# Editing a nanobody against a DUF2442 domain-containing protein

Target, a DUF2442 domain-containing protein from Hyphomicrobiales: MKRPLHILTAEAVIPGVLKVVWSDGYEGIVDIRGLMKAGPVFKPLQDADYFRSVKVDAFGHSIYWGEEYAEDVDFGCDRLREMAEDQAALLAKAS

Starting nanobody, numbered sequentially along its chain: EVQLVESGGGTVQPGGSLRLSCEVSGTIGIFIWAGWDRQAPGKQRELVATIDPDDKTDYADSVKGRFAISRDKDKNTVYLEMNNLKPEDTAVYYCDVILYNPDSYQASVSWGQGTQVTVSS

The predicted pose of the binder on its target:
Amino acid sequence: MKRPLHILTAEAVIPGVLKVVWSDGYEGIVDIRGLMKAGPVFKPLQDADYFRSVKVDAFGHSIYWGEEYAEDVDFGCDRLREMAEDQAALLAKAS
Amino acid sequence: EVQLVESGGGTVQPGGSLRLSCEVSGTIGIFIWAGWDRQAPGKQRELVATIDPDDKTDYADSVKGRFAISRDKDKNTVYLEMNNLKPEDTAVYYCDVILYNPDSYQASVSWGQGTQVTVSS
Repeated sequence: MKRPLHILTAEAVIPGVLKVVWSDGYEGIVDIRGLMKAGPVFKPLQDADYFRSVKVDAFGHSIYWGEEYAEDVDFGCDRLREMAEDQAALLAKAS
Repeated sequence: EVQLVESGGGTVQPGGSLRLSCEVSGTIGIFIWAGWDRQAPGKQRELVATIDPDDKTDYADSVKGRFAISRDKDKNTVYLEMNNLKPEDTAVYYCDVILYNPDSYQASVSWGQGTQVTVSS
């Protein structure tokens, strides 16, 4: 059987960049600065204090800012993991 | 701080039964998930049973119908009832629990120290 994946922690490293830990022990960096430029829904995240207030939901299924499930800005566990792995692969090629 | 204490392991004959307990204490958050893993000598750790907050359970094919995971919310304890035990079930069994801290909006996984189960004739 496969172990179900949960988000454990998410914290801001710098504005627009997160460190995320998943329940399988993987730790990854997720850079969303490109997304923050792409649409008005992400504009509040440009404020560093607001970005730092990132939260994990009570089921470990997503990260969000503001009120739980009330804001349009969230990232699901599997999508966030895909972003972390894709970005890590790009950095490995650049080094 | 969260502590896990596993108990209930031991030596049994093939066909026997054991009930493992995993008592969770300390600063207990909101329950997200629990599982029982096992590791036999020279083998990789494998997940054998899981339970979620709605008490929905899942099992590895090798133990399905013989093992049952459950929770006692009042005692903050996770159980693994093991029936019709076989020599291939011999392993160290580990409880793992994910708890959510509503004050920090973060979760953590905790692992027990393990309890030995030996099935021998």

All structures and changes in binding described here were predicted by a computational model, not measured.

(1) The first mutant combined p.Thr50Ala and p.Pro53Ser in CDR2 and was a better predicted binder than the start. Thr50 had packed against target Met1, which the smaller alanine only grazed. Pro53 had made no steady contact, while serine brushed target Phe59. These marginal contacts did not explain the gain, although removing proline may have relaxed the loop. Both edits entered the working design.

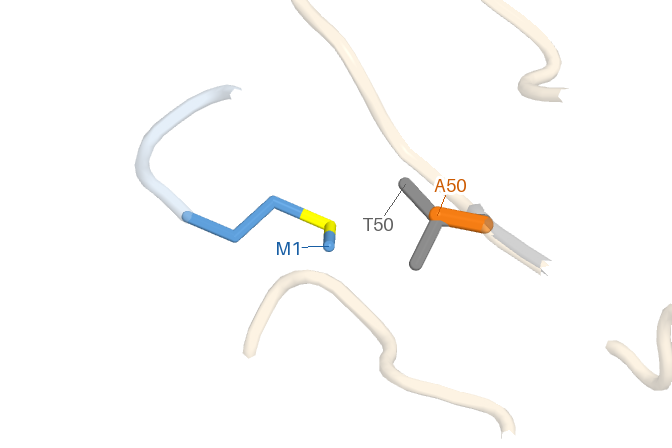
The p.Thr50Ala edit beside target Met1, with the old side chain gray, the new one orange and target residues blue. Here and below, any dashes link polar atoms that lie close in one sampled model; the text counts only contacts that most of the models share.

(2) Pairing p.Ile32Phe in CDR1 with p.Tyr105Asp in CDR3 brought a large predicted loss. Ile32 had rested against target His6, Ala58 and Phe59. Tyr105 had lain against target Lys55, its backbone hydrogen-bonded to that of target Val56. The mutant could not be placed reliably on the target. Phenylalanine may have crowded its site, and aspartate, though opposite in charge to Lys55, lacked a broad packing surface. Neither edit was kept.

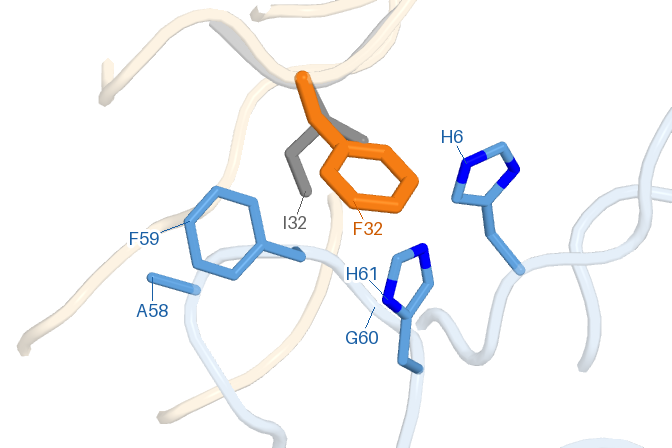
The p.Ile32Phe edit, overlaid on the earlier pose, near target His6, Ala58 and Phe59.

(3) With p.Tyr59Lys in CDR2 and p.Tyr100Phe and p.Tyr105Ser in CDR3, the nanobody was a much poorer predicted binder. Tyr100 had packed along target Val56, Asp57 and Ala58 and hydrogen-bonded to the Val56 backbone, presumably through the hydroxyl that phenylalanine lacks. Serine removed the ring beside target Lys55, whereas Tyr59 had only skimmed target Met1. No dependable pose emerged, and the working design stood.

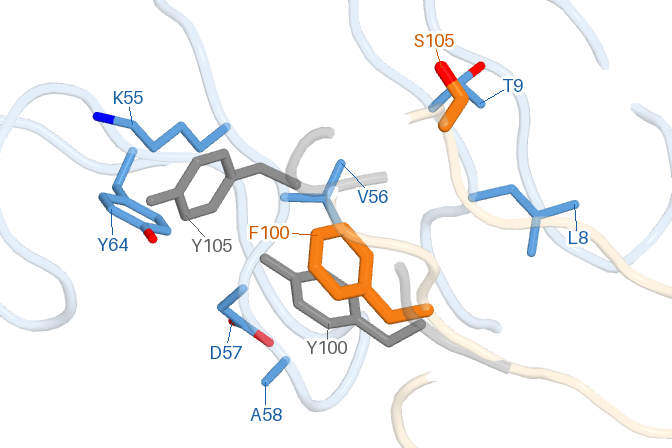
The p.Tyr100Phe and p.Tyr105Ser edits, overlaid on the earlier pose, near target Lys55 to Ala58.

(4) The CDR3 edits p.Asp96Glu, p.Tyr105Arg and p.Gln106Arg together gave a large predicted loss. Asp96 had formed a salt bridge with target Arg3, and Gln106 had packed on target Thr9 and hydrogen-bonded to the target's Ala10 backbone. The mutant's position was uncertain. Glutamate kept the charge but changed its reach, and the arginines near target Lys55 may have been repelled. All were discarded.

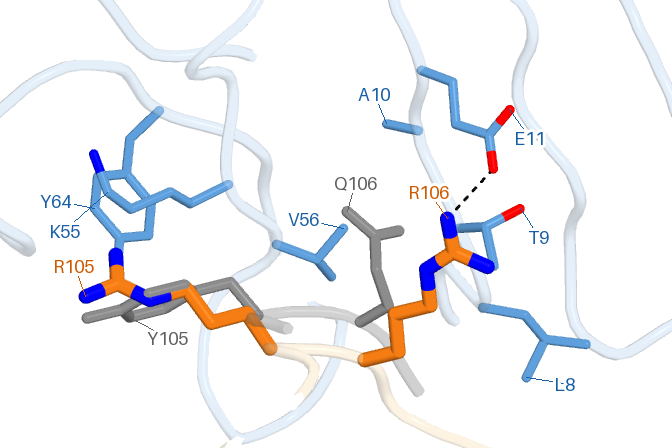
The p.Gln106Arg and p.Tyr105Arg edits near target Thr9, Ala10, Lys55 and Val56.

(5) The mutant carrying p.Tyr59Val and p.Tyr105Leu was a far poorer predicted binder and was dropped. It had no trustworthy pose. Because Tyr59 had hardly touched the target, suspicion fell on position 105, where branched leucine may not have matched a flat ring against target Lys55. A role for Tyr59 in supporting the nanobody's own fold remained possible.

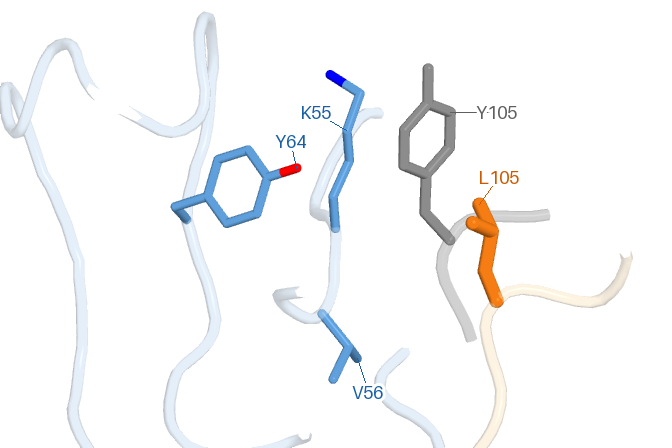
The p.Tyr105Leu edit near target Lys55, Val56 and Tyr64.

(6) Combining p.Tyr100Phe and p.Ala107Gly in CDR3 caused a large predicted loss. Phe100 still packed along target Val56 to Ala58 but made no hydrogen bond. Gly107 kept alanine's backbone bond to target Leu8 but lost its packing there. Binder residues Tyr105 and Gln106 also lost their bonds to target Val56 and Ala10, and Ala60 left target Met1, although Val109 reached target Ser23. Removing just a hydroxyl and a methyl seemed to loosen CDR3, so the working design was retained.

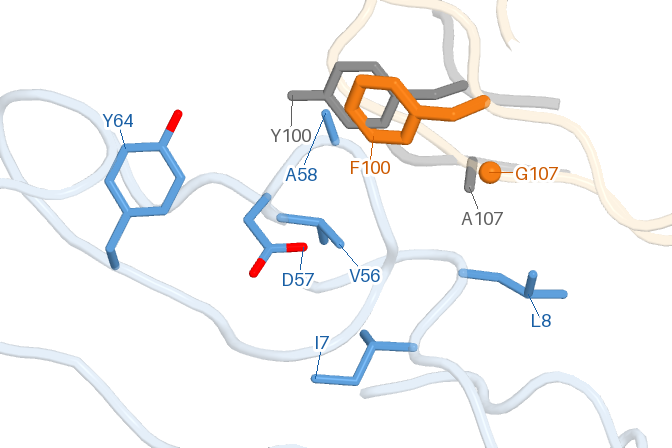
The p.Tyr100Phe and p.Ala107Gly edits near target Leu8, Val56, Asp57 and Ala58.

(7) The reversion p.Ala50Thr, together with p.Val109Gln in CDR3, produced a predicted gain. Thr50 packed against target Met1 again. Valine had contacted only target Leu8, whereas the longer glutamine kept that contact, packed on target Ser23 and hydrogen-bonded to its backbone. Binder Ile98 also gained packing on Leu8. The new bond was a plausible cause, though its effect was not isolated. This mutant became the working design, with Ser53 still in place.

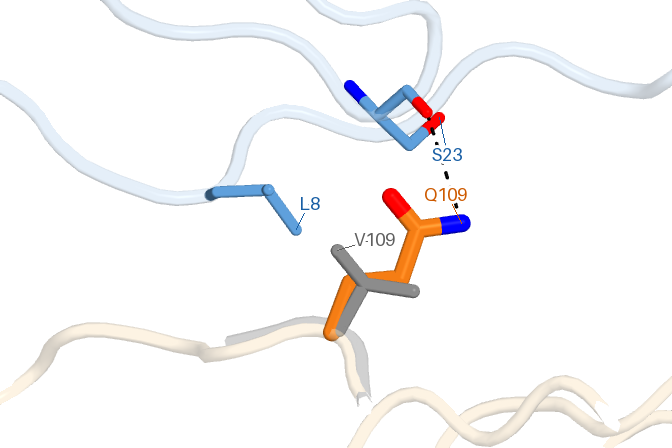
The p.Val109Gln edit beside target Leu8 and Ser23.

(8) The CDR3 pair p.Gln106Pro and p.Gln109Glu made a much poorer predicted binder, with no reliable pose. Proline lacks both glutamine's side-chain amide and a backbone NH, so it probably disturbed the stretch running beside target Thr9 and Ala10. Glutamate, unlike glutamine, could not donate a side-chain hydrogen bond to the target's Ser23 backbone. Both glutamines stayed.

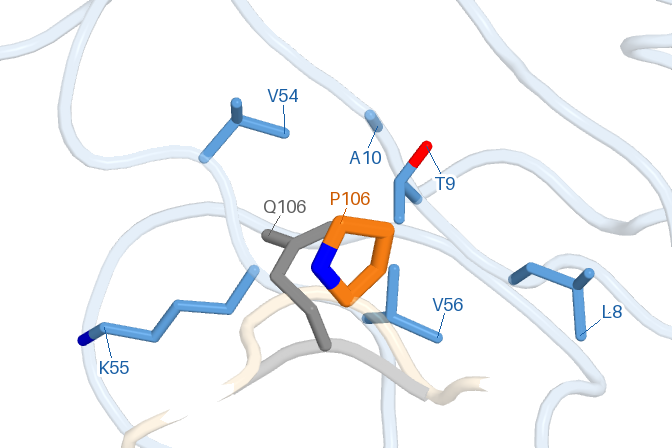
The p.Gln106Pro edit, overlaid on the earlier pose, near target Leu8, Thr9 and Ala10.

(9) Introducing p.Asp58Ser in CDR2 and p.Tyr100Arg in CDR3 led to a large predicted loss. Asp58 had packed on target Met1, and serine offered less surface. Arginine might in principle have paired with target Asp57, but a flexible, charged chain was probably a poor substitute for tyrosine's ring and hydroxyl. The complex could not be modelled with confidence, and neither edit survived.

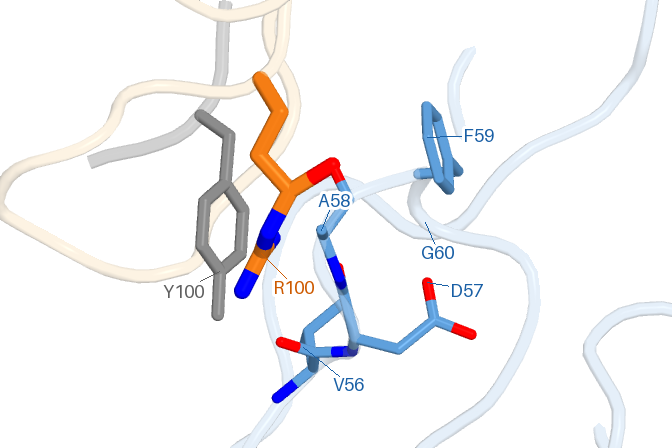
The p.Tyr100Arg edit near target Val56, Asp57 and Ala58.

(10) The mutant with p.Ile30Asp and p.Ala34Ser in CDR1 and p.Asp54Lys in CDR2 was a better predicted binder. None of these positions touched the target steadily, before or after, so contacts offered no explanation. An indirect effect on loop shape or surface charge was possible. All three edits were carried into the working design.

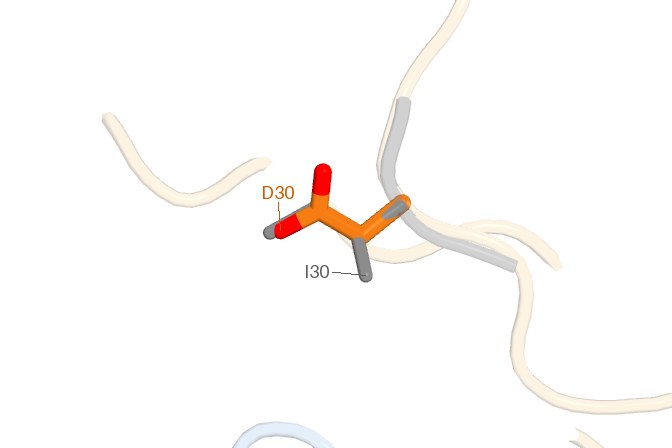
The p.Ile30Asp edit, with no target residue close enough to be drawn.

(11) Together, p.Asp58Asn in CDR2 and p.Ile98Gly in CDR3 gave a large predicted loss. Asn58 packed on target Met1 as aspartate had, but glycine gave up Ile98's packing on target His6 and Leu8. Binder Trp33 left target Pro4 for Leu8 and Ser23, perhaps shifting toward the vacated space, and binder Ile32 lost target Ala58. The missing isoleucine was the likelier cause, and the mutant was set aside.

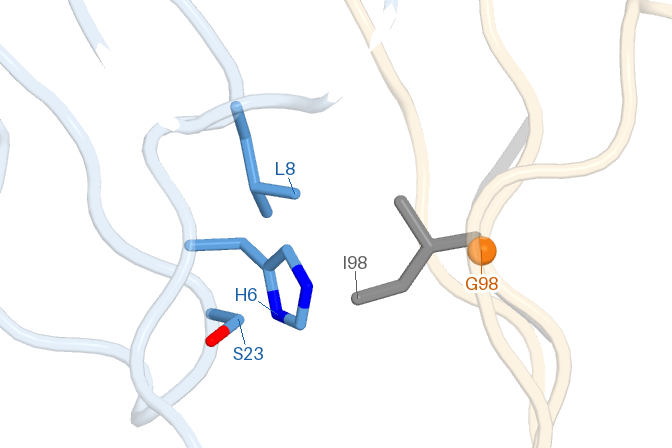
The p.Ile98Gly edit near target His6, Leu8 and Ser23.

(12) The edits p.Tyr59Arg, p.Tyr105Thr and p.Ala107Tyr yielded a far poorer predicted binder. Ala107 had sat against target Leu8 with their backbones hydrogen-bonded, an arrangement that may have left little room for tyrosine. Threonine also removed the ring beside target Lys55, while Tyr59 had had little contact to lose. Without a credible pose, the causes could not be separated. The working design was unchanged.

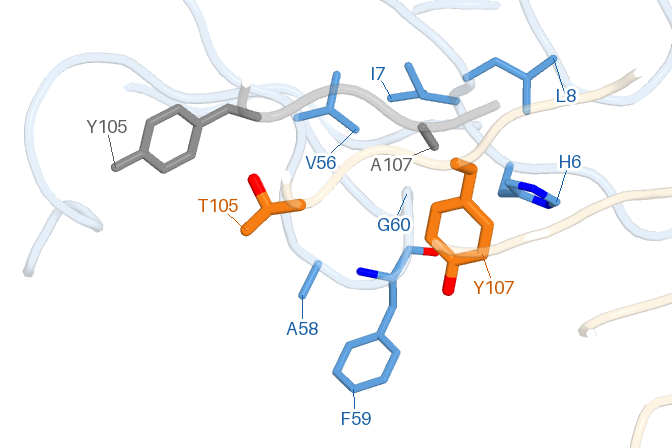
The p.Ala107Tyr and p.Tyr105Thr edits near target His6, Leu8, Val56 and Phe59.

(13) Making p.Ile32Tyr and p.Ala107Phe resulted in a large predicted loss. Tyr32 kept target His6 and Phe59 and hydrogen-bonded to the Phe59 backbone, but lost Ala58. Phe107 preserved the contacts with target Leu8 and spread onto His6, Val56, Ala58, Phe59 and Gly60. However, binder Trp33 and Ile98 both lost His6, with Trp33 gaining target Arg3, and binder Ala60 lost target Met1. The rings apparently made their contacts by displacing well-fitted neighbours, and neither was adopted.

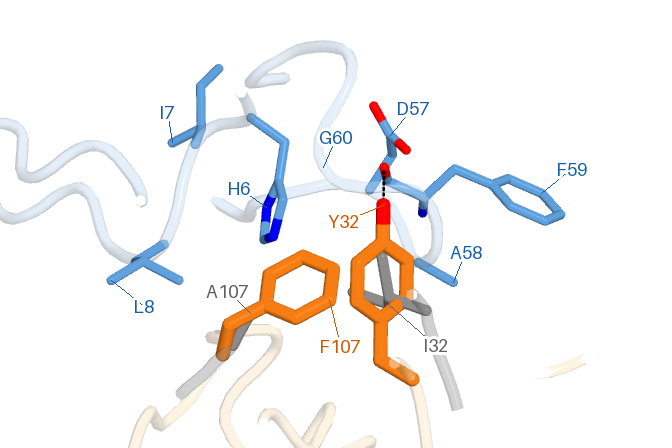
The p.Ala107Phe and p.Ile32Tyr edits near target His6, Leu8, Ala58 and Phe59.

(14) The mutant bearing p.Thr50Arg, p.Ser53Leu and p.Gln109Trp was a much poorer predicted binder. In the working design, Thr50 and Ser53 only brushed target Met1 and Phe59, respectively, while Gln109 hydrogen-bonded to target Ser23. Every replacement was bulkier, and tryptophan was unlikely to reproduce that bond's geometry. No convincing pose was found, and the edits were left behind.

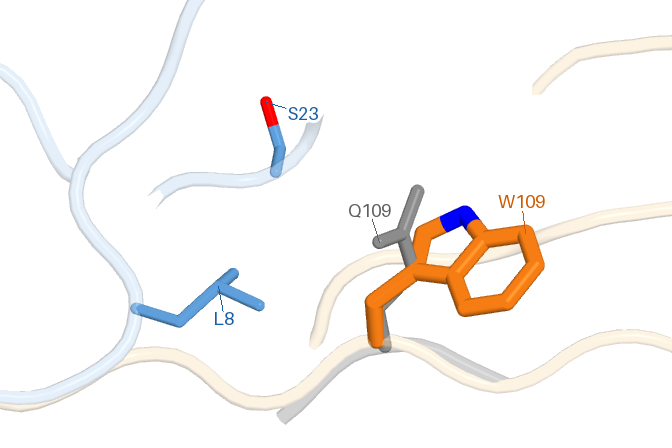
The p.Gln109Trp edit, overlaid on the earlier pose, near target Leu8 and Ser23.

(15) A mutant with p.Ile98Glu and p.Tyr105Gly in CDR3 showed a large predicted loss. Glutamate put a charge where isoleucine had packed against target His6 and Leu8, which would be costly if buried. Glycine removed the side chain that had lain along target Lys55. Either could have accounted for the unresolved pose, and neither was kept.

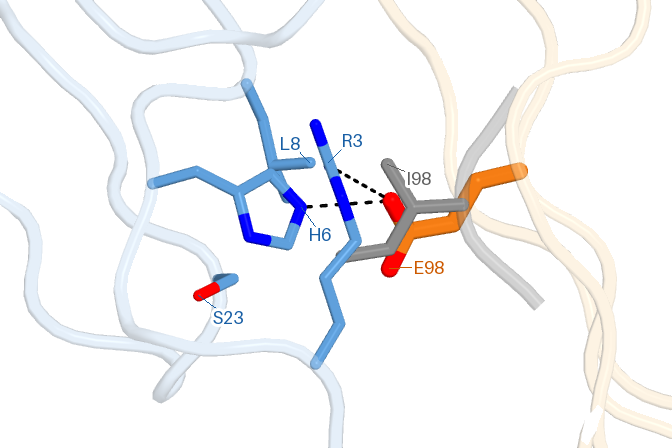
The p.Ile98Glu edit near target Arg3, His6, Leu8 and Ser23.

(16) With p.Asp58Leu, p.Ile98Leu and p.Tyr100Phe, the result was a far poorer predicted binder that could not be placed with confidence. Leucine changed the branching against target His6 and Leu8 at position 98 and removed the charge beside target Met1 at position 58. Phenylalanine again lacked the hydroxyl for target Val56. Any of these could have mattered, and the working design remained.

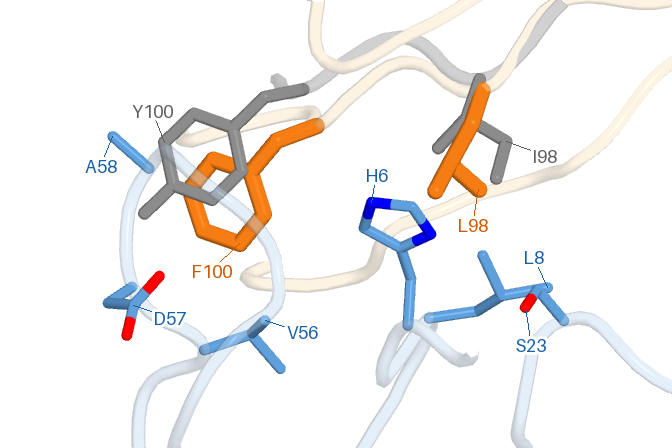
The p.Tyr100Phe and p.Ile98Leu edits, overlaid on the earlier pose, near target His6, Leu8 and Val56.

(17) Combining p.Thr50Ala with p.Ile98Tyr brought a large predicted loss. Position 50 grazed target Met1 either way. Tyr98 kept target His6 and Leu8 and extended to Ser23, but binder Gln109 lost its hydrogen bond there. Binder Ile32 also lost target Ala58, while Trp33 gained target Arg3. Since Ala50 had been tolerated in the first mutant, crowding by tyrosine was the likelier explanation. The pair was rejected.

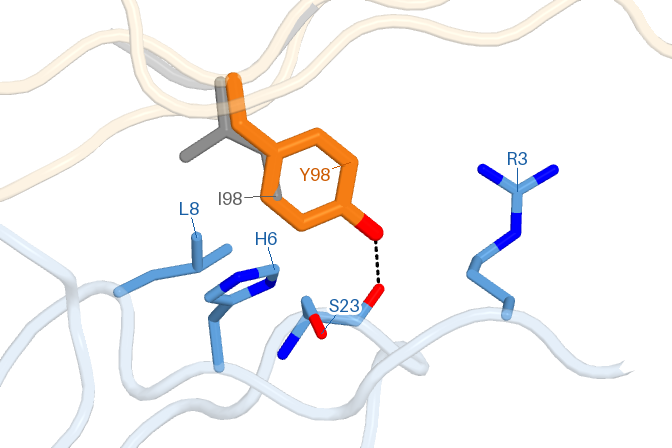
The p.Ile98Tyr edit near target His6, Leu8 and Ser23.

(18) The edits p.Tyr59Asn, p.Tyr100Leu and p.Tyr105Leu made a much poorer predicted binder. Tyr59 had scarcely met the target, but the CDR3 tyrosines had together covered target Lys55 to Ala58. The leucines stayed hydrophobic yet offered neither flat rings nor hydroxyls, which may explain why no reliable pose appeared. The tyrosines were retained.

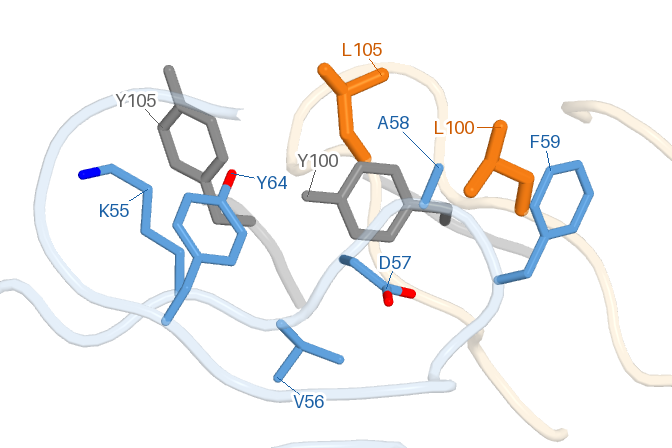
The p.Tyr100Leu and p.Tyr105Leu edits near target Lys55 to Ala58.

(19) The combination of p.Ser53Asp, p.Tyr105Gly and p.Gln109Glu gave a large predicted loss. Asp53 packed on target Phe59, which serine had only brushed. Gly105 kept the backbone bond to target Val56 but lost Lys55, and Glu109 kept target Leu8 but lost Ser23 entirely. Binder Trp33 gained target Arg3, and Ala60 lost target Met1. The surviving backbone bond evidently did not make up for the other changes, and the mutant was discarded.

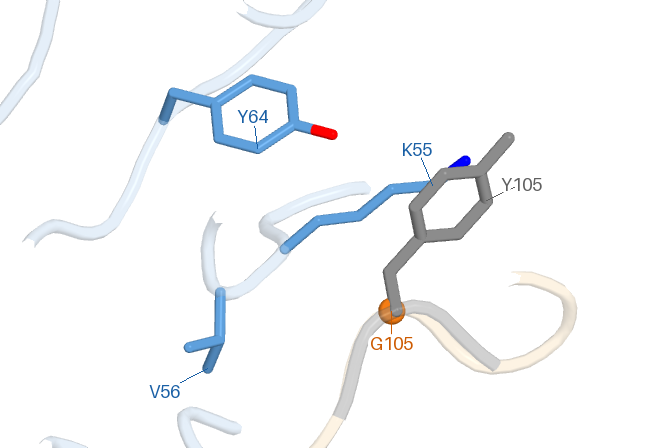
The p.Tyr105Gly edit near target Lys55, Val56 and Tyr64.

The best design overall was mutant 10, a far better predicted binder than the start, with a confidently modelled interface. It carried p.Ile30Asp, p.Ala34Ser, p.Pro53Ser, p.Asp54Lys and p.Val109Gln.

Final sequence: EVQLVESGGGTVQPGGSLRLSCEVSGTIGDFIWSGWDRQAPGKQRELVATIDSKDKTDYADSVKGRFAISRDKDKNTVYLEMNNLKPEDTAVYYCDVILYNPDSYQASQSWGQGTQVTVSS

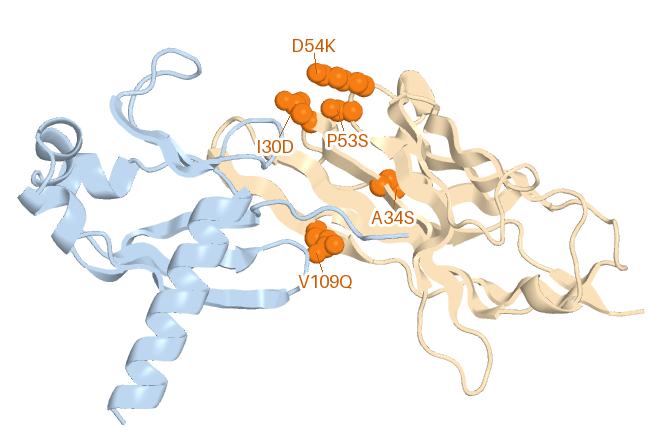
The whole final complex, with the target pale blue, the binder pale orange and side chains that differ from the start as orange spheres.

For this target, the predictions favored a CDR3 that hydrogen-bonded to exposed backbone: Tyr100 and Tyr105 to target Val56, Gln106 to target Ala10, Ala107 to target Leu8, and Gln109 to target Ser23. The preferred side chains were tyrosines at 100 and 105, neutral amides at 106 and 109, and a small methyl at 107. Around target His6, they favored the binder's isoleucines at 32 and 98 alongside Trp33. Target Arg3 was met by salt bridges from binder Asp37 and Asp96 and by packing from Leu47 and Trp111, while binder Leu47, Asp58 and Ala60 lay against target Met1.

The predictions disfavored rings at binder positions 32, 98 and 107, glycine at 98 or 107, glutamate at 98 or 109, proline at 106, and every tested replacement of Tyr100 or Tyr105. Because edits always came in groups, these preferences were inferences from recurring patterns. Predicted gains came from edits at the margins of the interface or outside it, with the closely fitted core left intact.